Student: The site includes a valine in a target loop, with its backbone available for hydrogen bonding. The target is a bacterial 2-dehydro-3-deoxy-phosphogluconate aldolase: MTISPKAASLRAREICALAPIVPVLVVDDVTTARPLAEALIAGGLPSLEVTLRTPAAIEVIRVMSGVPDGHVGAGTLITPEDVRAAKEAGATFGASPGATDELLAACEAEDFPLLPGGRD

The starting binder is a nanobody, numbered sequentially rather than by an antibody scheme: EVQLVESGGGQVETGGSLRLSCQASGSLSSFILVAWFRQRPGKEREFVATIIIGRGFTTYGSSVKGRFTISRDNAKSTVYLQMNSLKPEDTAVYYCYANERYGGSWGQGTQVTVSS

How do they meet?

Tutor: Every structure and binding effect here is a computational prediction, with no experiment behind it. That valine is Val24, and the binder's Asn99, in CDR3, hydrogen-bonds to its backbone. In CDR1, Ile32 lies against target Ile21 and Pro23, and Leu33 against target Leu40. Phe57 in CDR2 covers target Gly43, while Tyr97 and several framework residues meet the target helix running from Thr32 through Ala39.

Student: If we swap in I52Y/N99F, does the binder hold on any differently?

Tutor: Yes, it is predicted to hold far less well than the start, and no reliable pose emerges. Phenylalanine cannot make Asn99's side-chain hydrogen bond. In CDR2, tyrosine may be too bulky where Ile52 only grazes target Gly43 and Leu45. Either could be responsible.

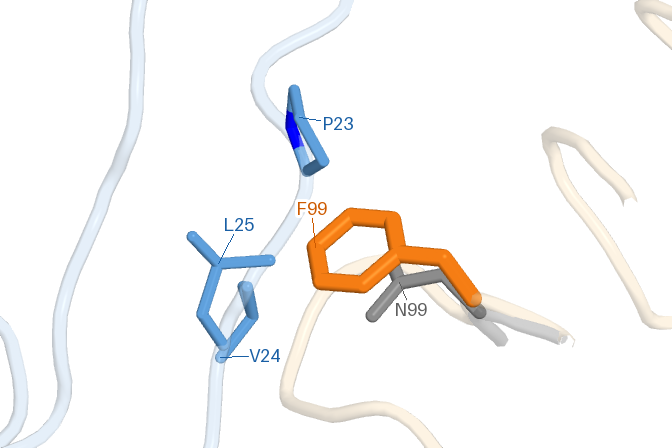
N99F is overlaid on the earlier pose near target Pro23, Val24 and Leu25, with the old side chain gray, the new one orange and the target blue. Each close-up shows one of several predicted models, with close polar atoms joined by dashes; the discussion ignores those that don't recur across predictions.

Student: Is F31L/R101M predicted to be the better binder?

Tutor: Yes, predicted better, and it becomes the running best. Neither residue at CDR1 position 31 keeps steady contact. In CDR3, Arg101 only brushes target Val24, whereas Met101 pairs with it backbone to backbone. The binder's Leu33, Ile52 and Arg55 gain packing on target Leu36, Leu40 and Gly43 respectively, though Ile32 leaves Ile21. This suggests a reseating of the loops, with neither edit isolated.

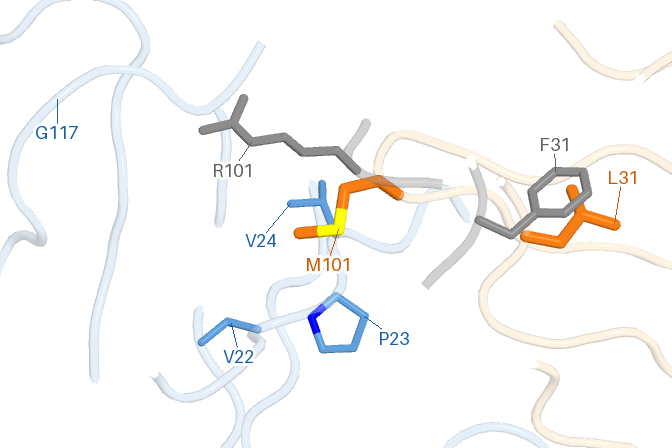
R101M and F31L are shown with target Val22, Pro23, Val24 and Gly117.

Student: Does L31F/F57H/M101E/G103S leave binding intact?

Tutor: No, predicted binding falls below the running best. Glu101 loses the backbone pairing with target Val24, and neighboring Ser103 merely skims Val26. His57 keeps target Gly43 but gives up Phe57's contact with Ala42, while position 31 stays uninvolved. The lost pairing is a plausible cause, though packing along the helix also shifts.

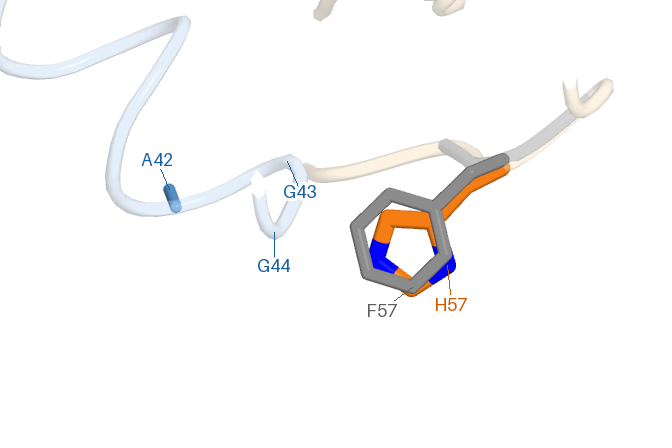
F57H appears beside target Ala42, Gly43 and Gly44, with the old binder laid onto the new pose.

Student: Does swapping in L33Y/T50I/F57H/Y102R change the hold?

Tutor: Yes, the modelled hold is far weaker. Tyr33 adds target Pro23 and Leu25 to its contacts, CDR2 position 50 moves from Ala39 to Leu40, and His57 keeps phenylalanine's partners. But Arg102 in CDR3 loses tyrosine's packing against target Val24 and Arg119. The binder's Met101 pairing and Tyr97 packing also disappear, so the extra bulk may be displacing CDR3.

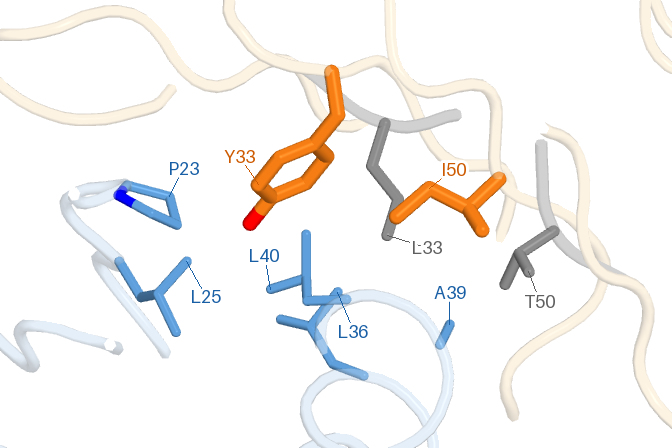
L33Y and T50I are shown among target Pro23, Leu25, Leu36, Ala39 and Leu40.

Student: Is R55Y/G104V predicted to bind better?

Tutor: No, predicted far worse, with no dependable placement. In the running best, Arg55 of CDR2 rests on target Gly43 and hydrogen-bonds to its backbone, which tyrosine may not reproduce. Gly104 lies just beside target Val26, where valine could crowd or stiffen CDR3.

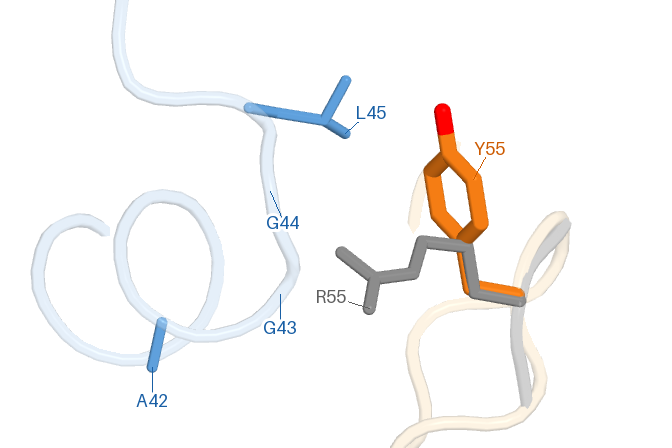
R55Y is overlaid on the earlier pose near target Ala42, Gly43, Gly44 and Leu45.

Student: Does L33I/Y97A leave binding intact?

Tutor: No, the prediction is severe impairment and an uncertain pose. The binder's Leu33 and Tyr97 both cover target Leu36, and Leu33 also reaches Leu40. Isoleucine branches closer to the backbone and alanine removes the ring, so together they probably leave that greasy patch poorly covered.

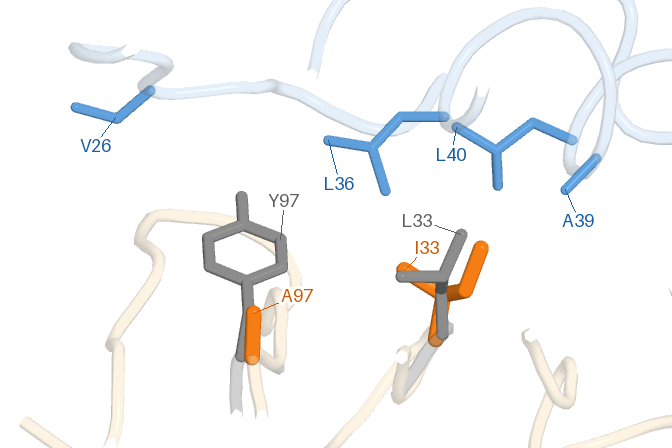
L33I and Y97A are shown with target Val26, Leu36, Ala39 and Leu40.

Student: With L33F/Y97N/Y102N/G103D, does it hold any differently?

Tutor: Yes, it is expected to hold less well. Phe33 keeps both target leucines and adds Leu25, and Asp103 forms a salt bridge with target Arg53. However, Asn97 loses target Leu36, Asn102 scarcely reaches Val24, and Met101's backbone pairing goes. The new charge pair apparently cannot offset those losses.

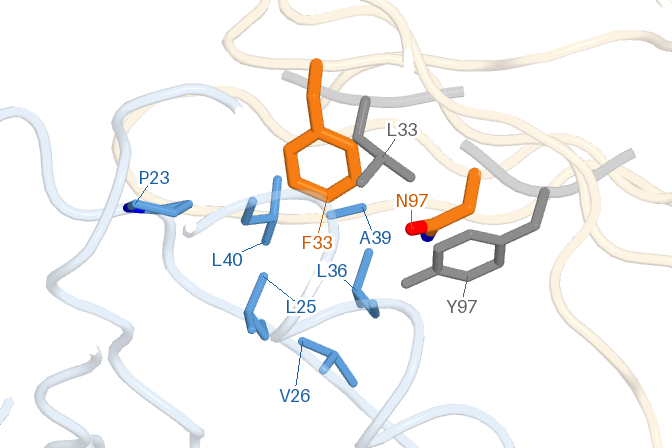
L33F and Y97N are shown with target Pro23, Leu25, Val26, Leu36, Ala39 and Leu40.

Student: Is L33K/F57L/Y97F/G103W the better binder in the predictions?

Tutor: No, it comes out far worse, without a trustworthy pose. Lys33 would put a charge against target Leu36 and Leu40, and Trp103 a large ring where glycine skirts Val24 and Val26. Those look more disruptive than the edits at 57 and 97, which stay hydrophobic, but that is inference.

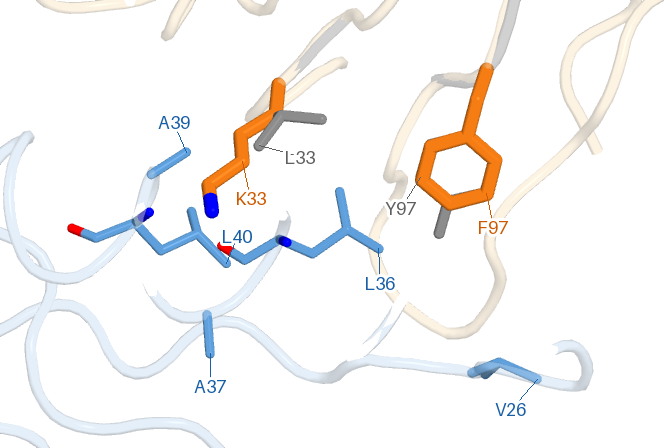
L33K and Y97F are overlaid on the earlier pose near target Val26, Leu36, Ala37, Ala39 and Leu40.

Student: Does binding survive L33R/I52F/R55I/N99S?

Tutor: No, predicted binding drops sharply, and no clear arrangement emerges. Arg33 brings charge and Phe52 bulk to positions that pack against target Leu40. Ile55 cannot make arginine's hydrogen bond to target Gly43, and Ser99 may be too short to reach Val24.

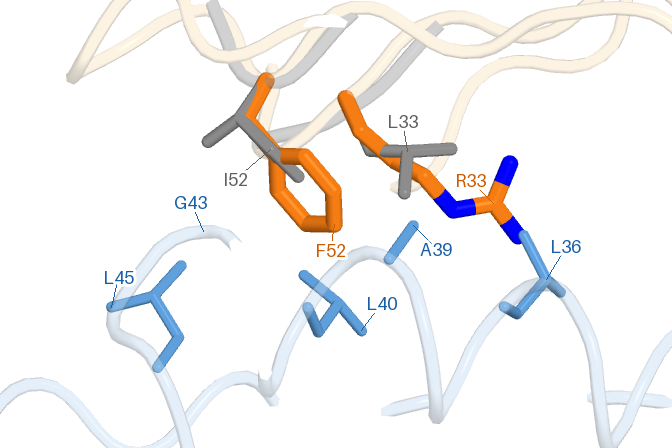
I52F and L33R are overlaid on the earlier pose near target Leu36, Ala39, Leu40, Gly43 and Leu45.

Student: If we swap in I32T/I52L/Y102E/G103S, does the hold change?

Tutor: Yes, it is predicted to loosen greatly, leaving the pose unresolved. Glu102 removes the ring lying against target Val24 and Arg119. The binder's Ile32 and Gly103, both light contacts, become polar, and Leu52 changes the shape facing target Leu40. The blame cannot be divided.

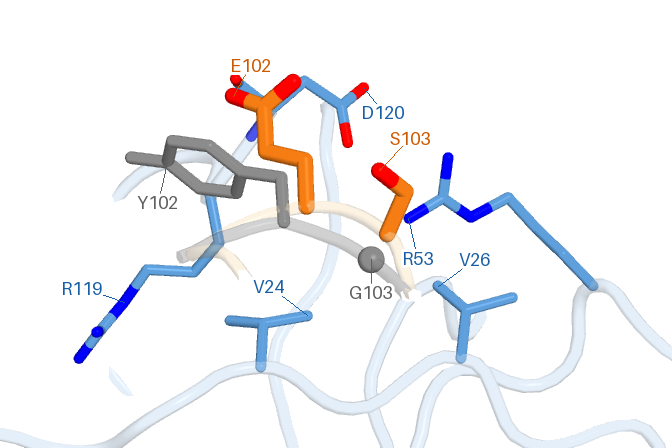
Y102E and G103S are overlaid on the earlier pose near target Val24, Val26, Arg53, Arg119 and Asp120.

Student: Is T50S/R55Y predicted to be better?

Tutor: No, predicted worse. Without threonine's methyl group, Ser50 hardly meets target Ala39. Tyr55 loses the hydrogen bond and most of the contact with target Gly43, and the binder's Leu33 slips off Leu36. Since Tyr55 permits a pose here, Val104 may have contributed to the larger drop earlier.

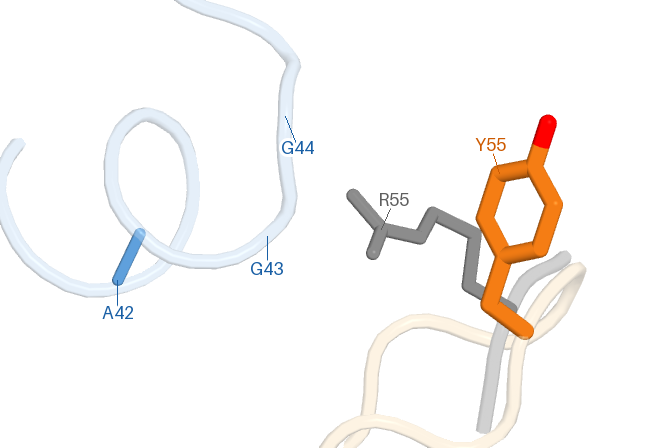
R55Y is shown beside target Ala42, Gly43 and Gly44.

Student: Does L33G/G103A leave binding intact?

Tutor: No, computed binding is much poorer, with no convincing pose. Glycine at 33 removes the side chain covering target Leu36 and Leu40. Ala103 adds only a methyl near target Val24 and Val26, though even that could matter so close to paired backbones.

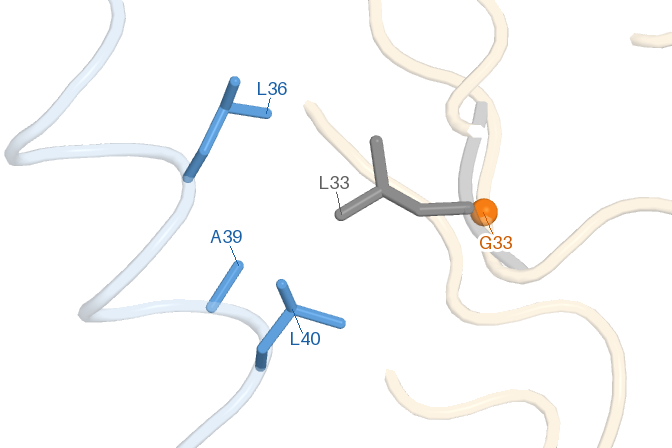
L33G is overlaid on the earlier pose near target Leu36, Ala39 and Leu40.

Student: Does the binder hold differently with T50N/R55K?

Tutor: Yes, the predicted hold is far weaker and the placement uncertain. Asn50 puts a polar amide where threonine rests on target Ala39. Lys55 keeps the charge but may lose arginine's bond to target Gly43. This pair cannot tell us which matters.

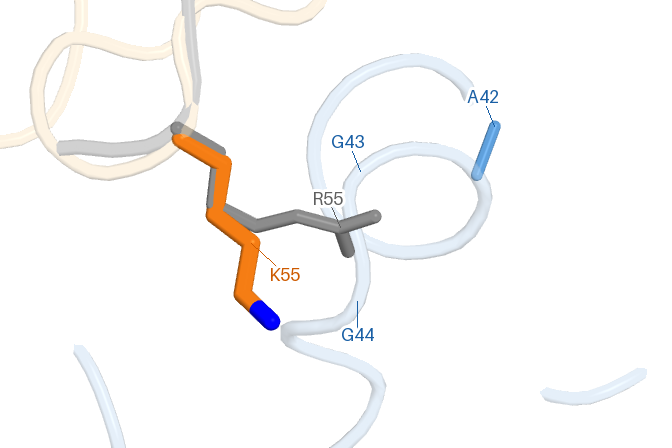
R55K is overlaid on the earlier pose near target Ala42, Gly43 and Gly44.

Student: Is I52F/T59W predicted to be the better binder?

Tutor: No, predicted far worse, again without a settled pose. Both edits put large rings on the CDR2 side, where Ile52 meets target Leu40 and Thr59 lightly touches Ala39. There may be too little room against the helix.

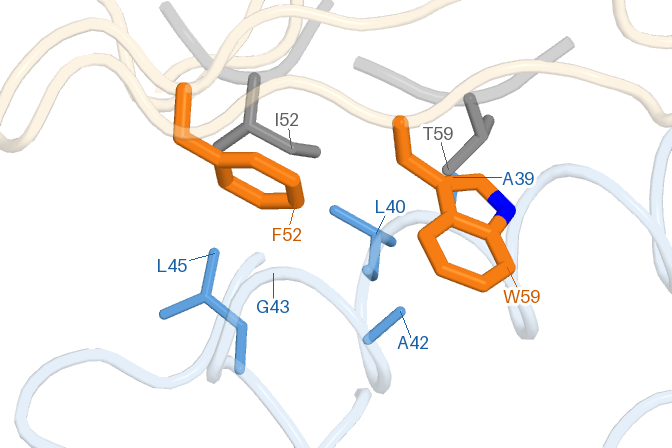
I52F and T59W are shown with target Ala39, Leu40, Ala42, Gly43 and Leu45.

Student: Does R55K/N99Q/M101R/Y102W leave binding intact?

Tutor: Yes, and it improves predicted binding, so all four edits enter the running best. The longer Gln99 keeps the hydrogen bond to target Val24 and adds packing on Leu25. Arg101 retains the backbone pairing and also bonds to target Val22's backbone, while Trp102 stays on Val24 but leaves Arg119. Lys55 has no steady contact, and Leu33 loses target Leu36. The gain plausibly comes from CDR3. Lysine at 55 can evidently be tolerated, which casts suspicion on Asn50 earlier.

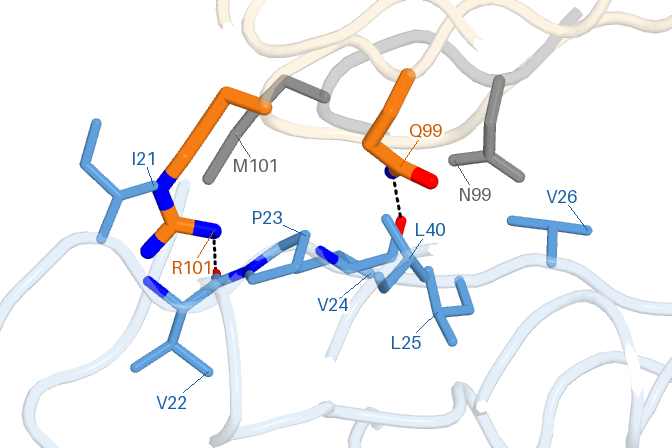
M101R and N99Q are shown along target Ile21 through Val26, with Leu40.

Student: If we swap in F57L/Q99V/R101S/W102Y, does it hold any differently?

Tutor: Not really; it is predicted to match the running best, which stays. Val99 loses the bond to target Val24, and Ser101 the bond to Val22, though the backbone pairing survives. Meanwhile Tyr102 keeps target Val24, packs against Arg119 and hydrogen-bonds to Arg53, and Leu57 settles on Ala42. The gains and losses may cancel.

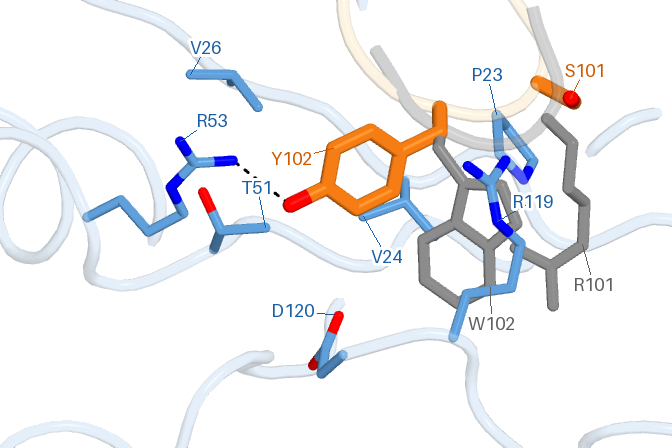
W102Y and R101S are shown with target Pro23, Val24, Val26, Thr51, Arg53, Arg119 and Asp120.

Student: Is I52V predicted to be the better binder?

Tutor: Yes, predicted better, and this lone edit is carried forward. Isoleucine and valine both sit against target Gly43, so that contact doesn't explain the gain. Removing a methyl group may let CDR2 settle closer, which would fit the poor showing of mutants carrying rings there.

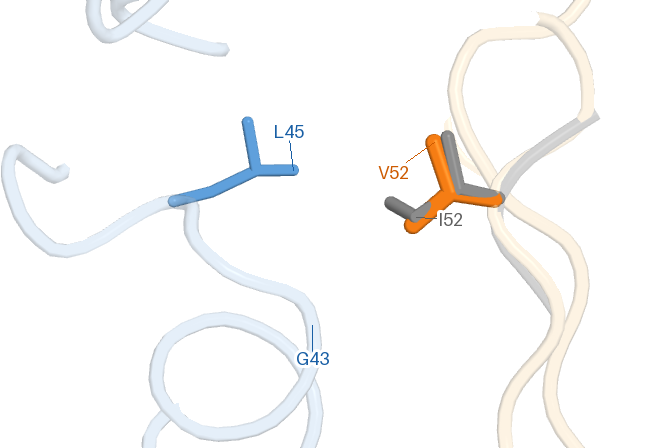
I52V is shown beside target Gly43 and Leu45.

Student: Which design is best overall?

Tutor: That one, with F31L/I52V/R55K/N99Q/Y102W relative to the start and position 101 back at arginine. It is predicted to bind far better than the start, with a confidently modelled interface: EVQLVESGGGQVETGGSLRLSCQASGSLSSLILVAWFRQRPGKEREFVATIVIGKGFTTYGSSVKGRFTISRDNAKSTVYLQMNSLKPEDTAVYYCYAQERWGGSWGQGTQVTVSS

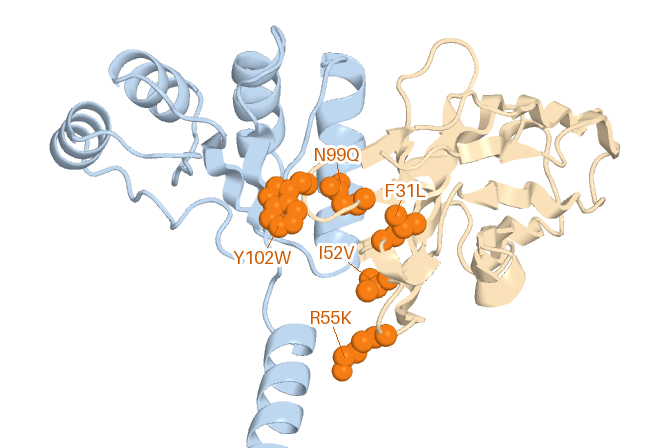
The final complex has the target in pale blue, the binder in pale orange and side chains differing from the start as orange spheres.

Student: What does this target want from a binder?

Tutor: The predictions favor a CDR3 lying along the target's Val22 to Val24 backbone. In the best design, Gln99 and Arg101 supply hydrogen bonds, the backbones of residues 101 and 103 pair with Val24, and Trp102 covers it. Side chains at 99 and 101 have some latitude, while 102 does best as an aromatic and 103 as glycine.

They also favor hydrophobic cover for the helix: binder Leu33 on target Leu40, Tyr97 on Leu36, Phe37 and Phe47 around Ala39, and Trp106 on Thr32. CDR2 does best with compact residues, namely Thr50 on target Ala39, Val52 on Gly43 and Thr59 bonding to Ala42's backbone.

They disfavor rings at binder position 52, replacing Leu33, stripping the rings from 97 or 102, and losing the Val24 pairing. Those warnings come from combined edits, and only the benefit of valine at 52 is seen in isolation.